The target was small ribosomal subunit protein uS19, used here with the sequence: MARKEFKYRGLTLEALQKLSVEEFISLAGSRTRRSLIRGMKGRRATFLKRSRKDPKTVLRTHCRDMIVLPEFIGRTFAIYNGKEFVSVKILPDMIGMYFGELSPTRKRVMHTAPGKGATRASKFISLK

The binder was a 124-residue nanobody (VHH), which began as: EVQLVESGGGLVKPGGSLRLSCAASGFTFSVTPMAWFRQAPGKEREFVSAINNNGKTYYADSVKGRFTISRDNAKNSLYLQMNSLRAEDTAVYYCAALLLFLPGRVSADNVEYWGQGTLVTVSS

Folding the sequences together gives this model.
Amino acid sequence: MARKEFKYRGLTLEALQKLSVEEFISLAGSRTRRSLIRGMKGRRATFLKRSRKDPKTVLRTHCRDMIVLPEFIGRTFAIYNGKEFVSVKILPDMIGMYFGELSPTRKRVMHTAPGKGATRASKFISLK
Amino acid sequence: EVQLVESGGGLVKPGGSLRLSCAASGFTFSVTPMAWFRQAPGKEREFVSAINNNGKTYYADSVKGRFTISRDNAKNSLYLQMNSLRAEDTAVYYCAALLLFLPGRVSADNVEYWGQGTLVTVSS
């Protein structure tokens, strides 16, 4: 995996990291685009603003409906799961996921559902 | 502690040129969409030009072909080259940092940080 080329909708990691937010939103499709635009007020907007003001800080957030943007890759965020803040290092394969998927609630029942979309805590590099 | 500091404004005759600069600090400039707005006396601030983090540019119809926006991410600086200036270009020009730039949805309400402004006067 480390030597395999990451791709997101045909783009390499390097190309993806050069995208603007609006280009990424367009790539993500119309439903995701509307969700981001509609929700880029309140908590989502506040978090994005904080992330740009404090690029090196591990930010604590309750914003479980924030979508992983390419500019977040390599950062660590502490995402609230309903009880505690779970530190999650953002990896390229998390792009387009919601923060809530990265910090599952404690009441969530584990099912052996589809692999790619059903992200487990052991897959996250929260210990790094 | 966010700062946007404009410079380069002044008095110029119609047909002349000016280059505006904006020095940015206190946020991650390289991922932030940037824009210029202007406000003529007695009017609302209006969009002039924007540039996203990868250099793609956008212009209001009134300045297209005459103004060129650019950025230098290594210097945290935004620029506006204004050519073929007209009397109607007289305004205070503001550097702006945007949270998100979407073509077709540009307004002052989308601006997260404003500079102090620099006055451009185009007069014969």

The site on the target was mostly helical. It comprised nonpolar residues (Val21, Ile25, Ile37, Met40, Ala45 and Leu48), a polar and acidic stretch (Ser20, Glu22 and Glu23), and a basic group (Lys49, Arg52 and Lys53). Residues are numbered sequentially along each chain, not by an antibody scheme. All structures and effects on binding described here were computed by a prediction model, and none was measured in the laboratory. Each trial modified the working design, meaning the best design up to that point, and was compared with it.

Trial 1 applied T28N/Y58H/E112W/Y113E to the starting nanobody. In CDR1, Thr28 had rested against target Arg52 and hydrogen-bonded to its backbone, while Tyr58 in CDR2 had grazed target Glu22. In CDR3, Glu112 had formed a salt bridge with target Lys49, and Tyr113 had brushed target Lys49 and Lys53. The combination was predicted to improve binding and became the working design. Asn28 kept the backbone-to-backbone bond with Arg52, Trp112 lay against both lysines, and His58 and Glu113 had no steady partner. An indole covering the hydrocarbon stems of two lysines may have been worth more than an exposed salt bridge, although this trial isolated none of the four changes.

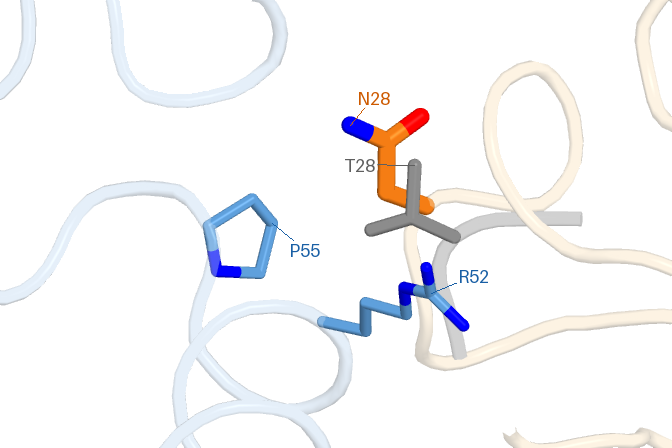
Binder change T28N beside target Arg52 and Pro55, with the old side chain in gray, the new one in orange and target residues in blue. Here and below, any dashes link polar atoms that lie close in one sampled model; the discussion ignores those that don't recur across predictions.

Trial 2 introduced L100F/F101M in CDR3, where Leu100 had contacted target Val21 and Met40 and Phe101 had only skimmed target Glu22. Computed binding went up, and both changes were carried forward. Phe100 kept the leucine's partners, while Met101 settled against Glu22, which also gained a hydrogen bond from binder His58. Flexible methionine may have fitted along the glutamate more easily than a rigid ring.

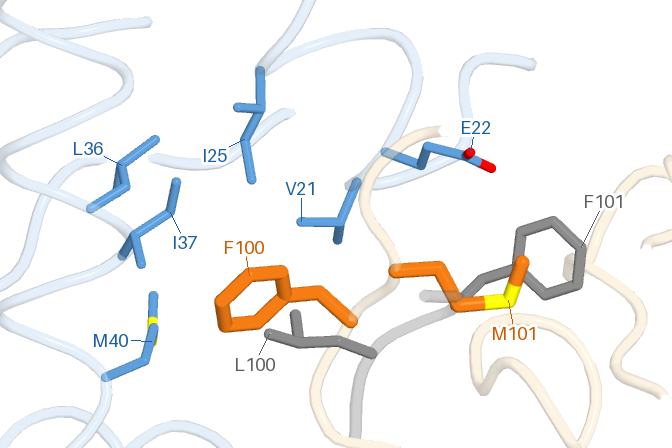
L100F/F101M with target Val21, Glu22, Ile25, Ile37 and Met40.

Trial 3 made the single CDR1 change F27T. Phe27 had been in marginal contact with target Arg52 and Lys53. The variant came out far behind in the prediction and was discarded. Thr27 still grazed Arg52, but in CDR2, Asn52 lost its packing against target Ser20 and His58 its bond to target Glu22. The contacts at position 27 did not explain so large a loss, and the ring may instead have supported the nanobody's own loops.

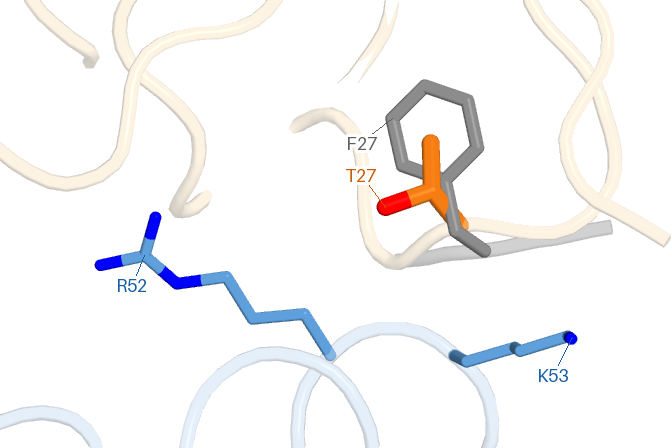
F27T near target Arg52 and Lys53.

Trial 4 combined V31N/L102D. Val31 in CDR1 had leaned on target Arg52, and Leu102 in CDR3 on target Ile25 and Ile37. Computed binding went down sharply, so neither change was kept. The nanobody shifted, leaving Asn31 loosely beside target residues Gln17 to Ser20, while Asp102 touched Ile37 and made a backbone hydrogen bond with target Glu22. New contacts formed elsewhere, but the backbone bond between binder Asn28 and Arg52 disappeared. Putting polar groups in place of nonpolar ones, including a carboxylate beside an isoleucine, probably unsettled the original pose.

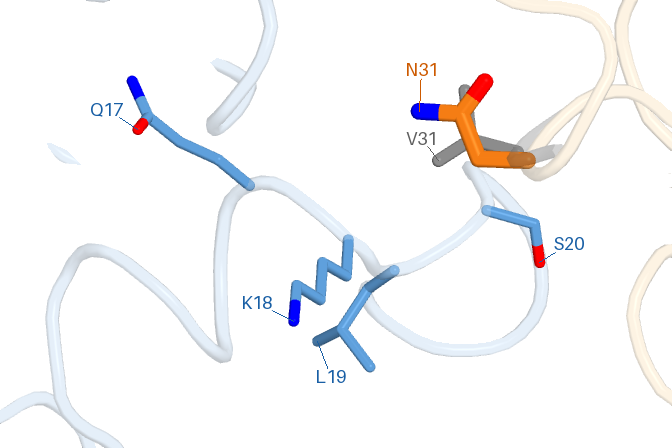
V31N with target Gln17, Lys18, Leu19 and Ser20, the old binder superimposed on the new pose.

Trial 5 restored four starting residues through H58Y/M101F/W112E/E113Y. Binder His58 and Met101 had both engaged target Glu22, Trp112 had covered target Lys49 and Lys53, and Glu113 had lacked a steady contact. This set was predicted to impair binding severely and was dropped. Glu112 regained its salt bridge with Lys49, Tyr113 lay against the same lysine, and Phe101 contacted Glu22. However, Tyr58 made no hydrogen bond to Glu22, and position 112 no longer reached Lys53. The salt bridge apparently could not make up for the combined losses.

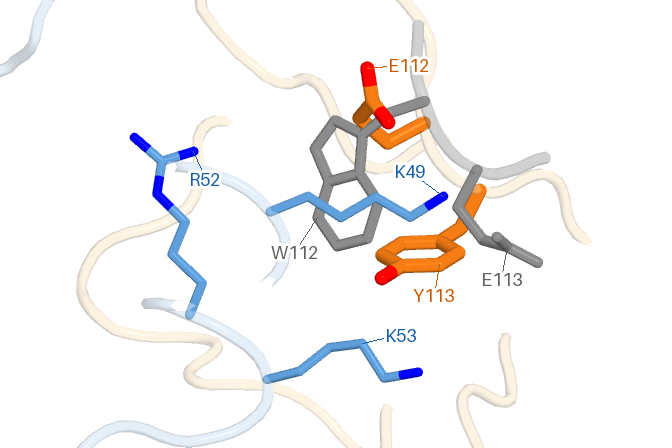
W112E/E113Y facing target Lys49, Arg52 and Lys53.

In trial 6 the changes were K56R/R105E. Lys56 in CDR2 had scarcely reached target Glu22, and Arg105 in CDR3 had made no lasting contact. Computed binding was essentially unchanged, and the working design stood. Arg56 formed a salt bridge with target Glu23, whereas Glu105 found no partner. Surface charge pairs compete with water, which may explain why an extra one brought no net gain.

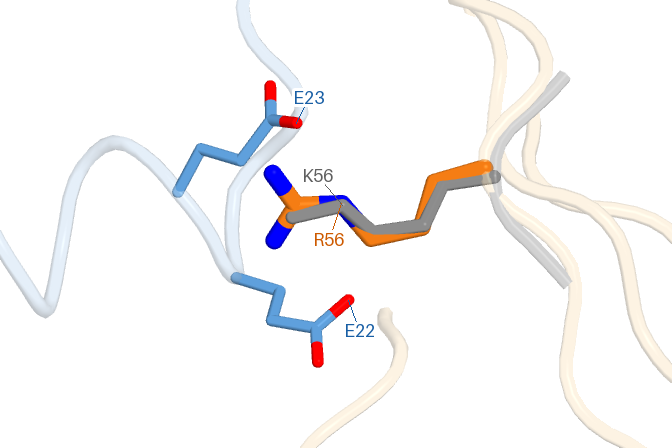
K56R beside target Glu22 and Glu23.

Trial 7 tested P103S/W112I in CDR3. Pro103 had sat against target Glu22, and Trp112 against target Lys49 and Lys53. In the prediction this pair came out far behind, and it was set aside. Ser103 had no steady contact, and Ile112 met target Arg52 and Lys53 in a shifted pose that lacked the backbone bond from binder Asn28. Loss of proline's rigidity, of tryptophan's broad face, or of both could have let the nanobody slip.

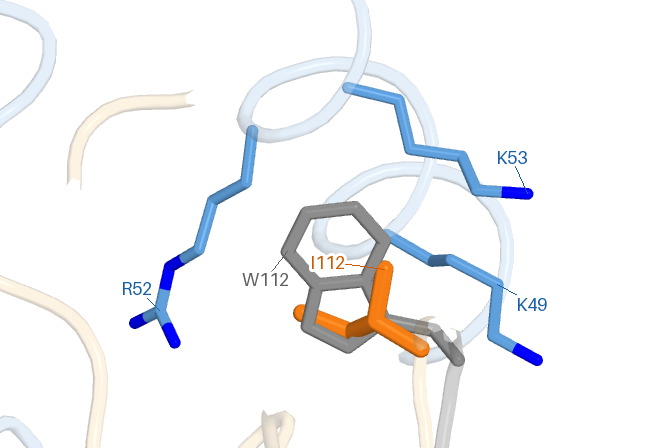
W112I with target Lys49, Arg52 and Lys53, the old binder overlaid on the new pose.

Trial 8 paired F100L/W112F. Binder Phe100 had contacted target Val21 and Met40, and Trp112 had spanned target Lys49 and Lys53. The prediction placed the variant about level with the working design, which was retained. Leu100 kept both nonpolar partners, but the smaller ring of Phe112 reached only Lys49. Either both changes were nearly neutral or their effects cancelled.

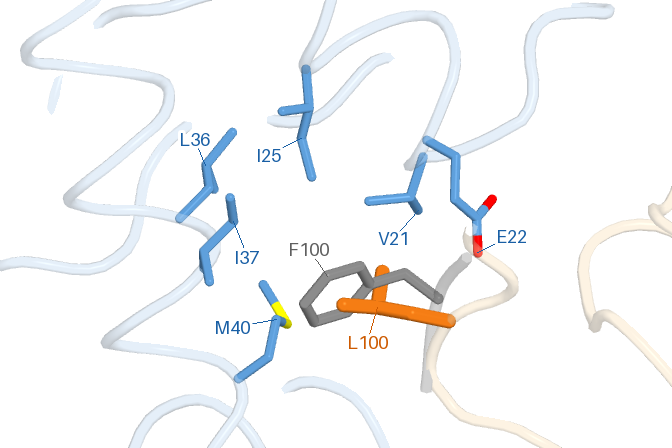
F100L among target Val21, Glu22, Ile25, Ile37 and Met40.

Trial 9 introduced T32D/L102W. Thr32 in CDR1 had lightly touched target Arg52, while binder Leu102 had lain against target Ile25 and Ile37. Computed binding went down, and the changes were not adopted. Asp32 formed a salt bridge with Arg52, and Trp102 retained only Ile37. The pose moved, and binder Asn28 lost its backbone bond and Val31 its packing with Arg52. The indole may have been too bulky here, or the new charge pair may have drawn CDR1 out of register.

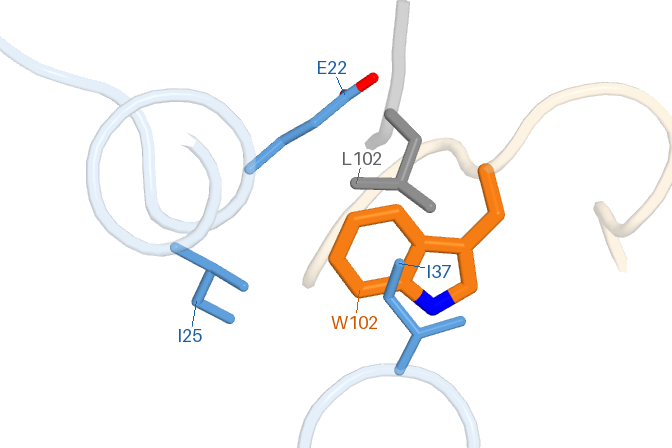
L102W beside target Glu22, Ile25 and Ile37.

Trial 10 made F100L alone, replacing the binder ring that had contacted target Val21 and Met40. This variant came out ahead in the prediction and became the working design. Leu100 held the same partners, and binder Pro103 now reached target Ile25, suggesting that the smaller side chain let CDR3 seat more closely. The new design differed from that of trial 1 only by F101M, which pointed to methionine as the useful change in trial 2. It also differed from the trial 8 variant only at position 112, implying that tryptophan served better there than phenylalanine.

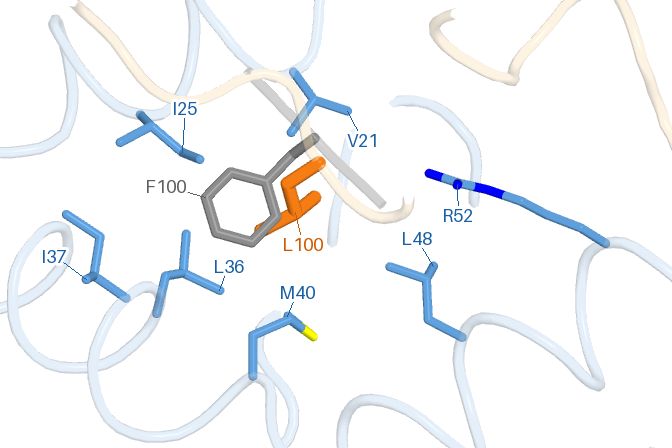
F100L with target Val21, Ile25, Ile37, Met40 and Leu48.

Trial 11 altered CDR1 with G26R/F27Y. Gly26 had just reached target Lys53, and Phe27 had grazed target Arg52 and Lys53. Little effect on binding was predicted, and the pair was not carried forward. Both new residues stayed at the margin of the interface, while target Glu22 exchanged its hydrogen bond with binder His58 for a salt bridge with binder Lys56. Tolerance of tyrosine, in contrast to threonine, was consistent with a structural role for a ring at position 27.

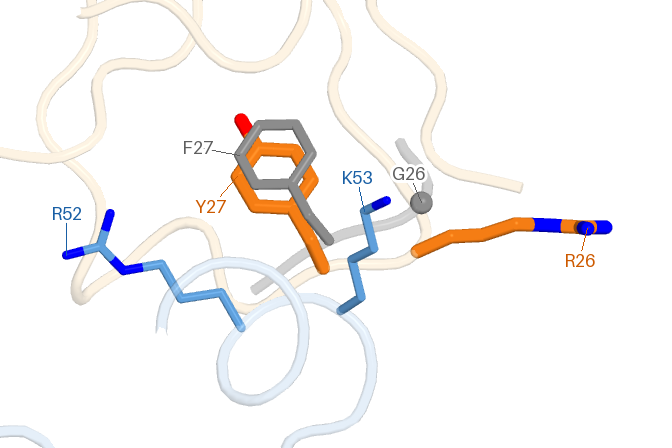
G26R/F27Y near target Arg52 and Lys53.

Trial 12 examined L99I in CDR3. Leu99 had nestled among target Met40, Ala45 and Leu48, with its backbone hydrogen-bonded to target Arg52. The change was predicted to impair binding and was rejected. Ile99 preserved the backbone bond but, of the three nonpolar partners, kept only Ala45, and binder Pro103 lost target Ile25. Isoleucine branches closer to the backbone than leucine and probably could not fill the same space, despite having the same size.

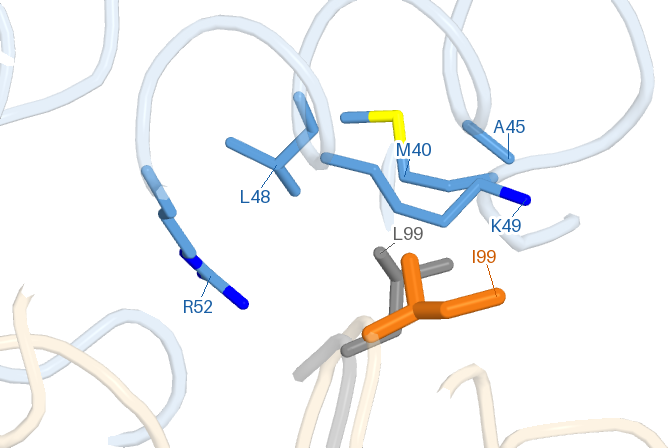
L99I among target Met40, Ala45, Leu48 and Arg52.

Trial 13 comprised T32N/K56R/M101F/W112E. Binder Thr32 and Lys56 had been in faint contact with target Arg52 and Glu23, respectively. Met101 had rested on target Glu22, and Trp112 on target Lys49 and Lys53. Computed binding went down by a wide margin, leaving the working design in place. Asn32 and Arg56 remained peripheral, Phe101 made a backbone hydrogen bond with Glu22, and Glu112 touched only Lys49. Binder His58 lost its bond to Glu22, and binder Leu98 its backbone bond to Arg52. The changes shared with trial 5, M101F/W112E, were plausible causes, though neither was isolated here.

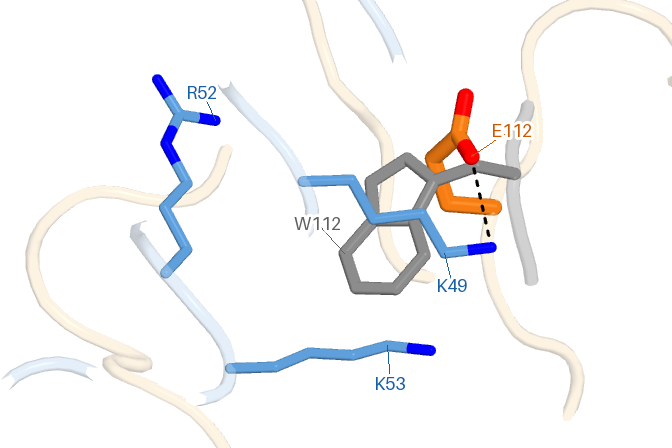
W112E facing target Lys49, Arg52 and Lys53.

Trial 14 applied V31I/N52V. Binder Val31 had by then been resting against target Glu71, and Asn52 in CDR2 had both touched and hydrogen-bonded to target Ser20. The variant was roughly even in the prediction and was not taken up. Ile31 and Val52 packed against the same partners, although valine could not supply the side-chain hydrogen bond. New links from binder Asn53 to the backbone of target Leu19, and from binder Lys56 to target Glu22, may have compensated.

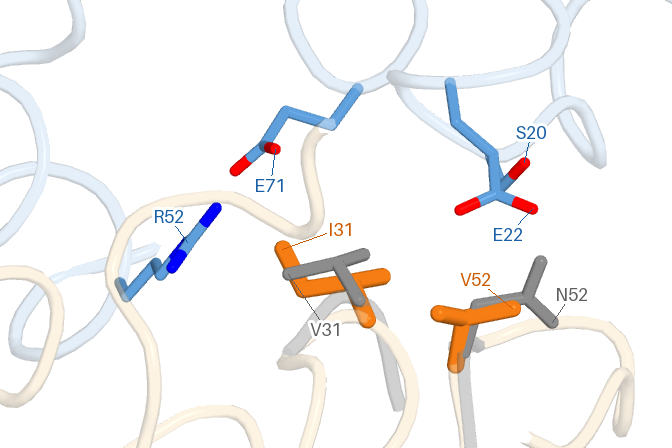
V31I/N52V with target Ser20, Glu22, Arg52 and Glu71.

Trial 15 tested V31H/P103Y, at binder positions where valine had contacted target Glu71 and proline target Ile25. The pair was predicted to impair binding greatly and was discarded. His31 still met Glu71, while Tyr103 gave up Ile25 and made a backbone hydrogen bond with target Glu22. Binder Asn54, His58 and Leu98 each lost a hydrogen bond to the target. As in trial 7, removing the proline may have reshaped CDR3, but a contribution from the accompanying change could not be excluded.

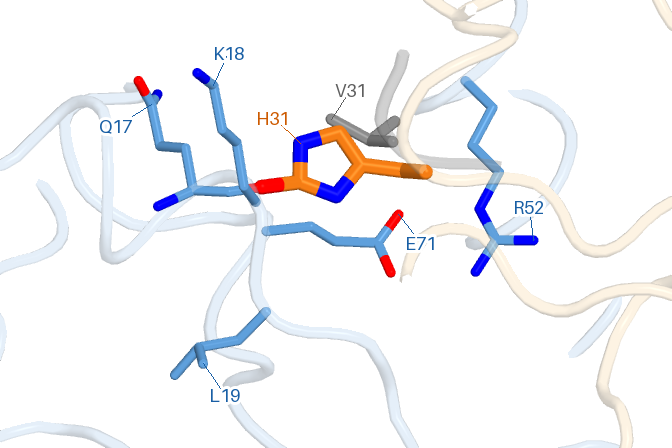
V31H with target Gln17, Lys18, Leu19, Arg52 and Glu71.

The best design overall was that of trial 10, which carried T28N/Y58H/F101M/E112W/Y113E. It came out far ahead of the starting nanobody in the prediction, and its interface was modelled with confidence. Its sequence was: EVQLVESGGGLVKPGGSLRLSCAASGFNFSVTPMAWFRQAPGKEREFVSAINNNGKTHYADSVKGRFTISRDNAKNSLYLQMNSLRAEDTAVYYCAALLLMLPGRVSADNVWEWGQGTLVTVSS

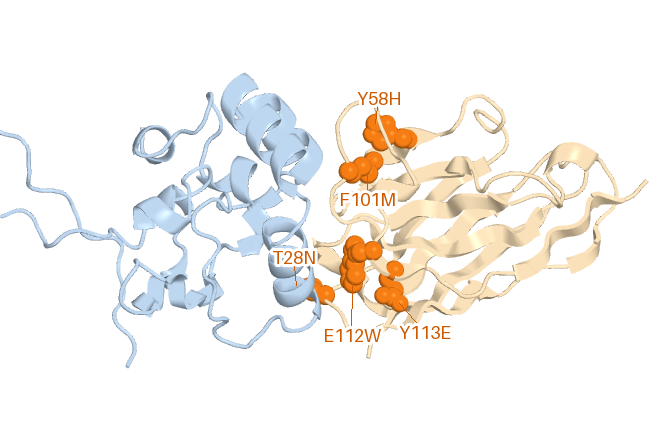
The final complex, with the target in pale blue, the binder in pale orange and side chains that differ from the start as orange spheres.

Taken together, the predictions favored a binder whose CDR3 laid well-fitted nonpolar side chains on the target helices. Leucine was preferred to isoleucine at position 99, against target Met40, Ala45 and Leu48, and to phenylalanine at 100, against target Val21 and Met40. Position 101 suited a flexible methionine beside target Glu22, and 112 a broad tryptophan across target Lys49 and Lys53. Binder Leu102 and Pro103, on target Ile37 and Ile25, appeared worth keeping, although each was only replaced alongside another change. Around this core, target Arg52 was held by the backbones of binder Asn28, Leu98 and Leu99, while the polar CDR2 residues Asn54 and His58 bonded to target Glu23 and Glu22. In CDR1, the predictions favored an aromatic ring at 27 and, less certainly, valine or isoleucine at 31. They disfavored combinations that put glutamate or isoleucine at 112, put aspartate or tryptophan at 102, or removed Pro103, and they gave no support to trading close nonpolar packing for additional salt bridges.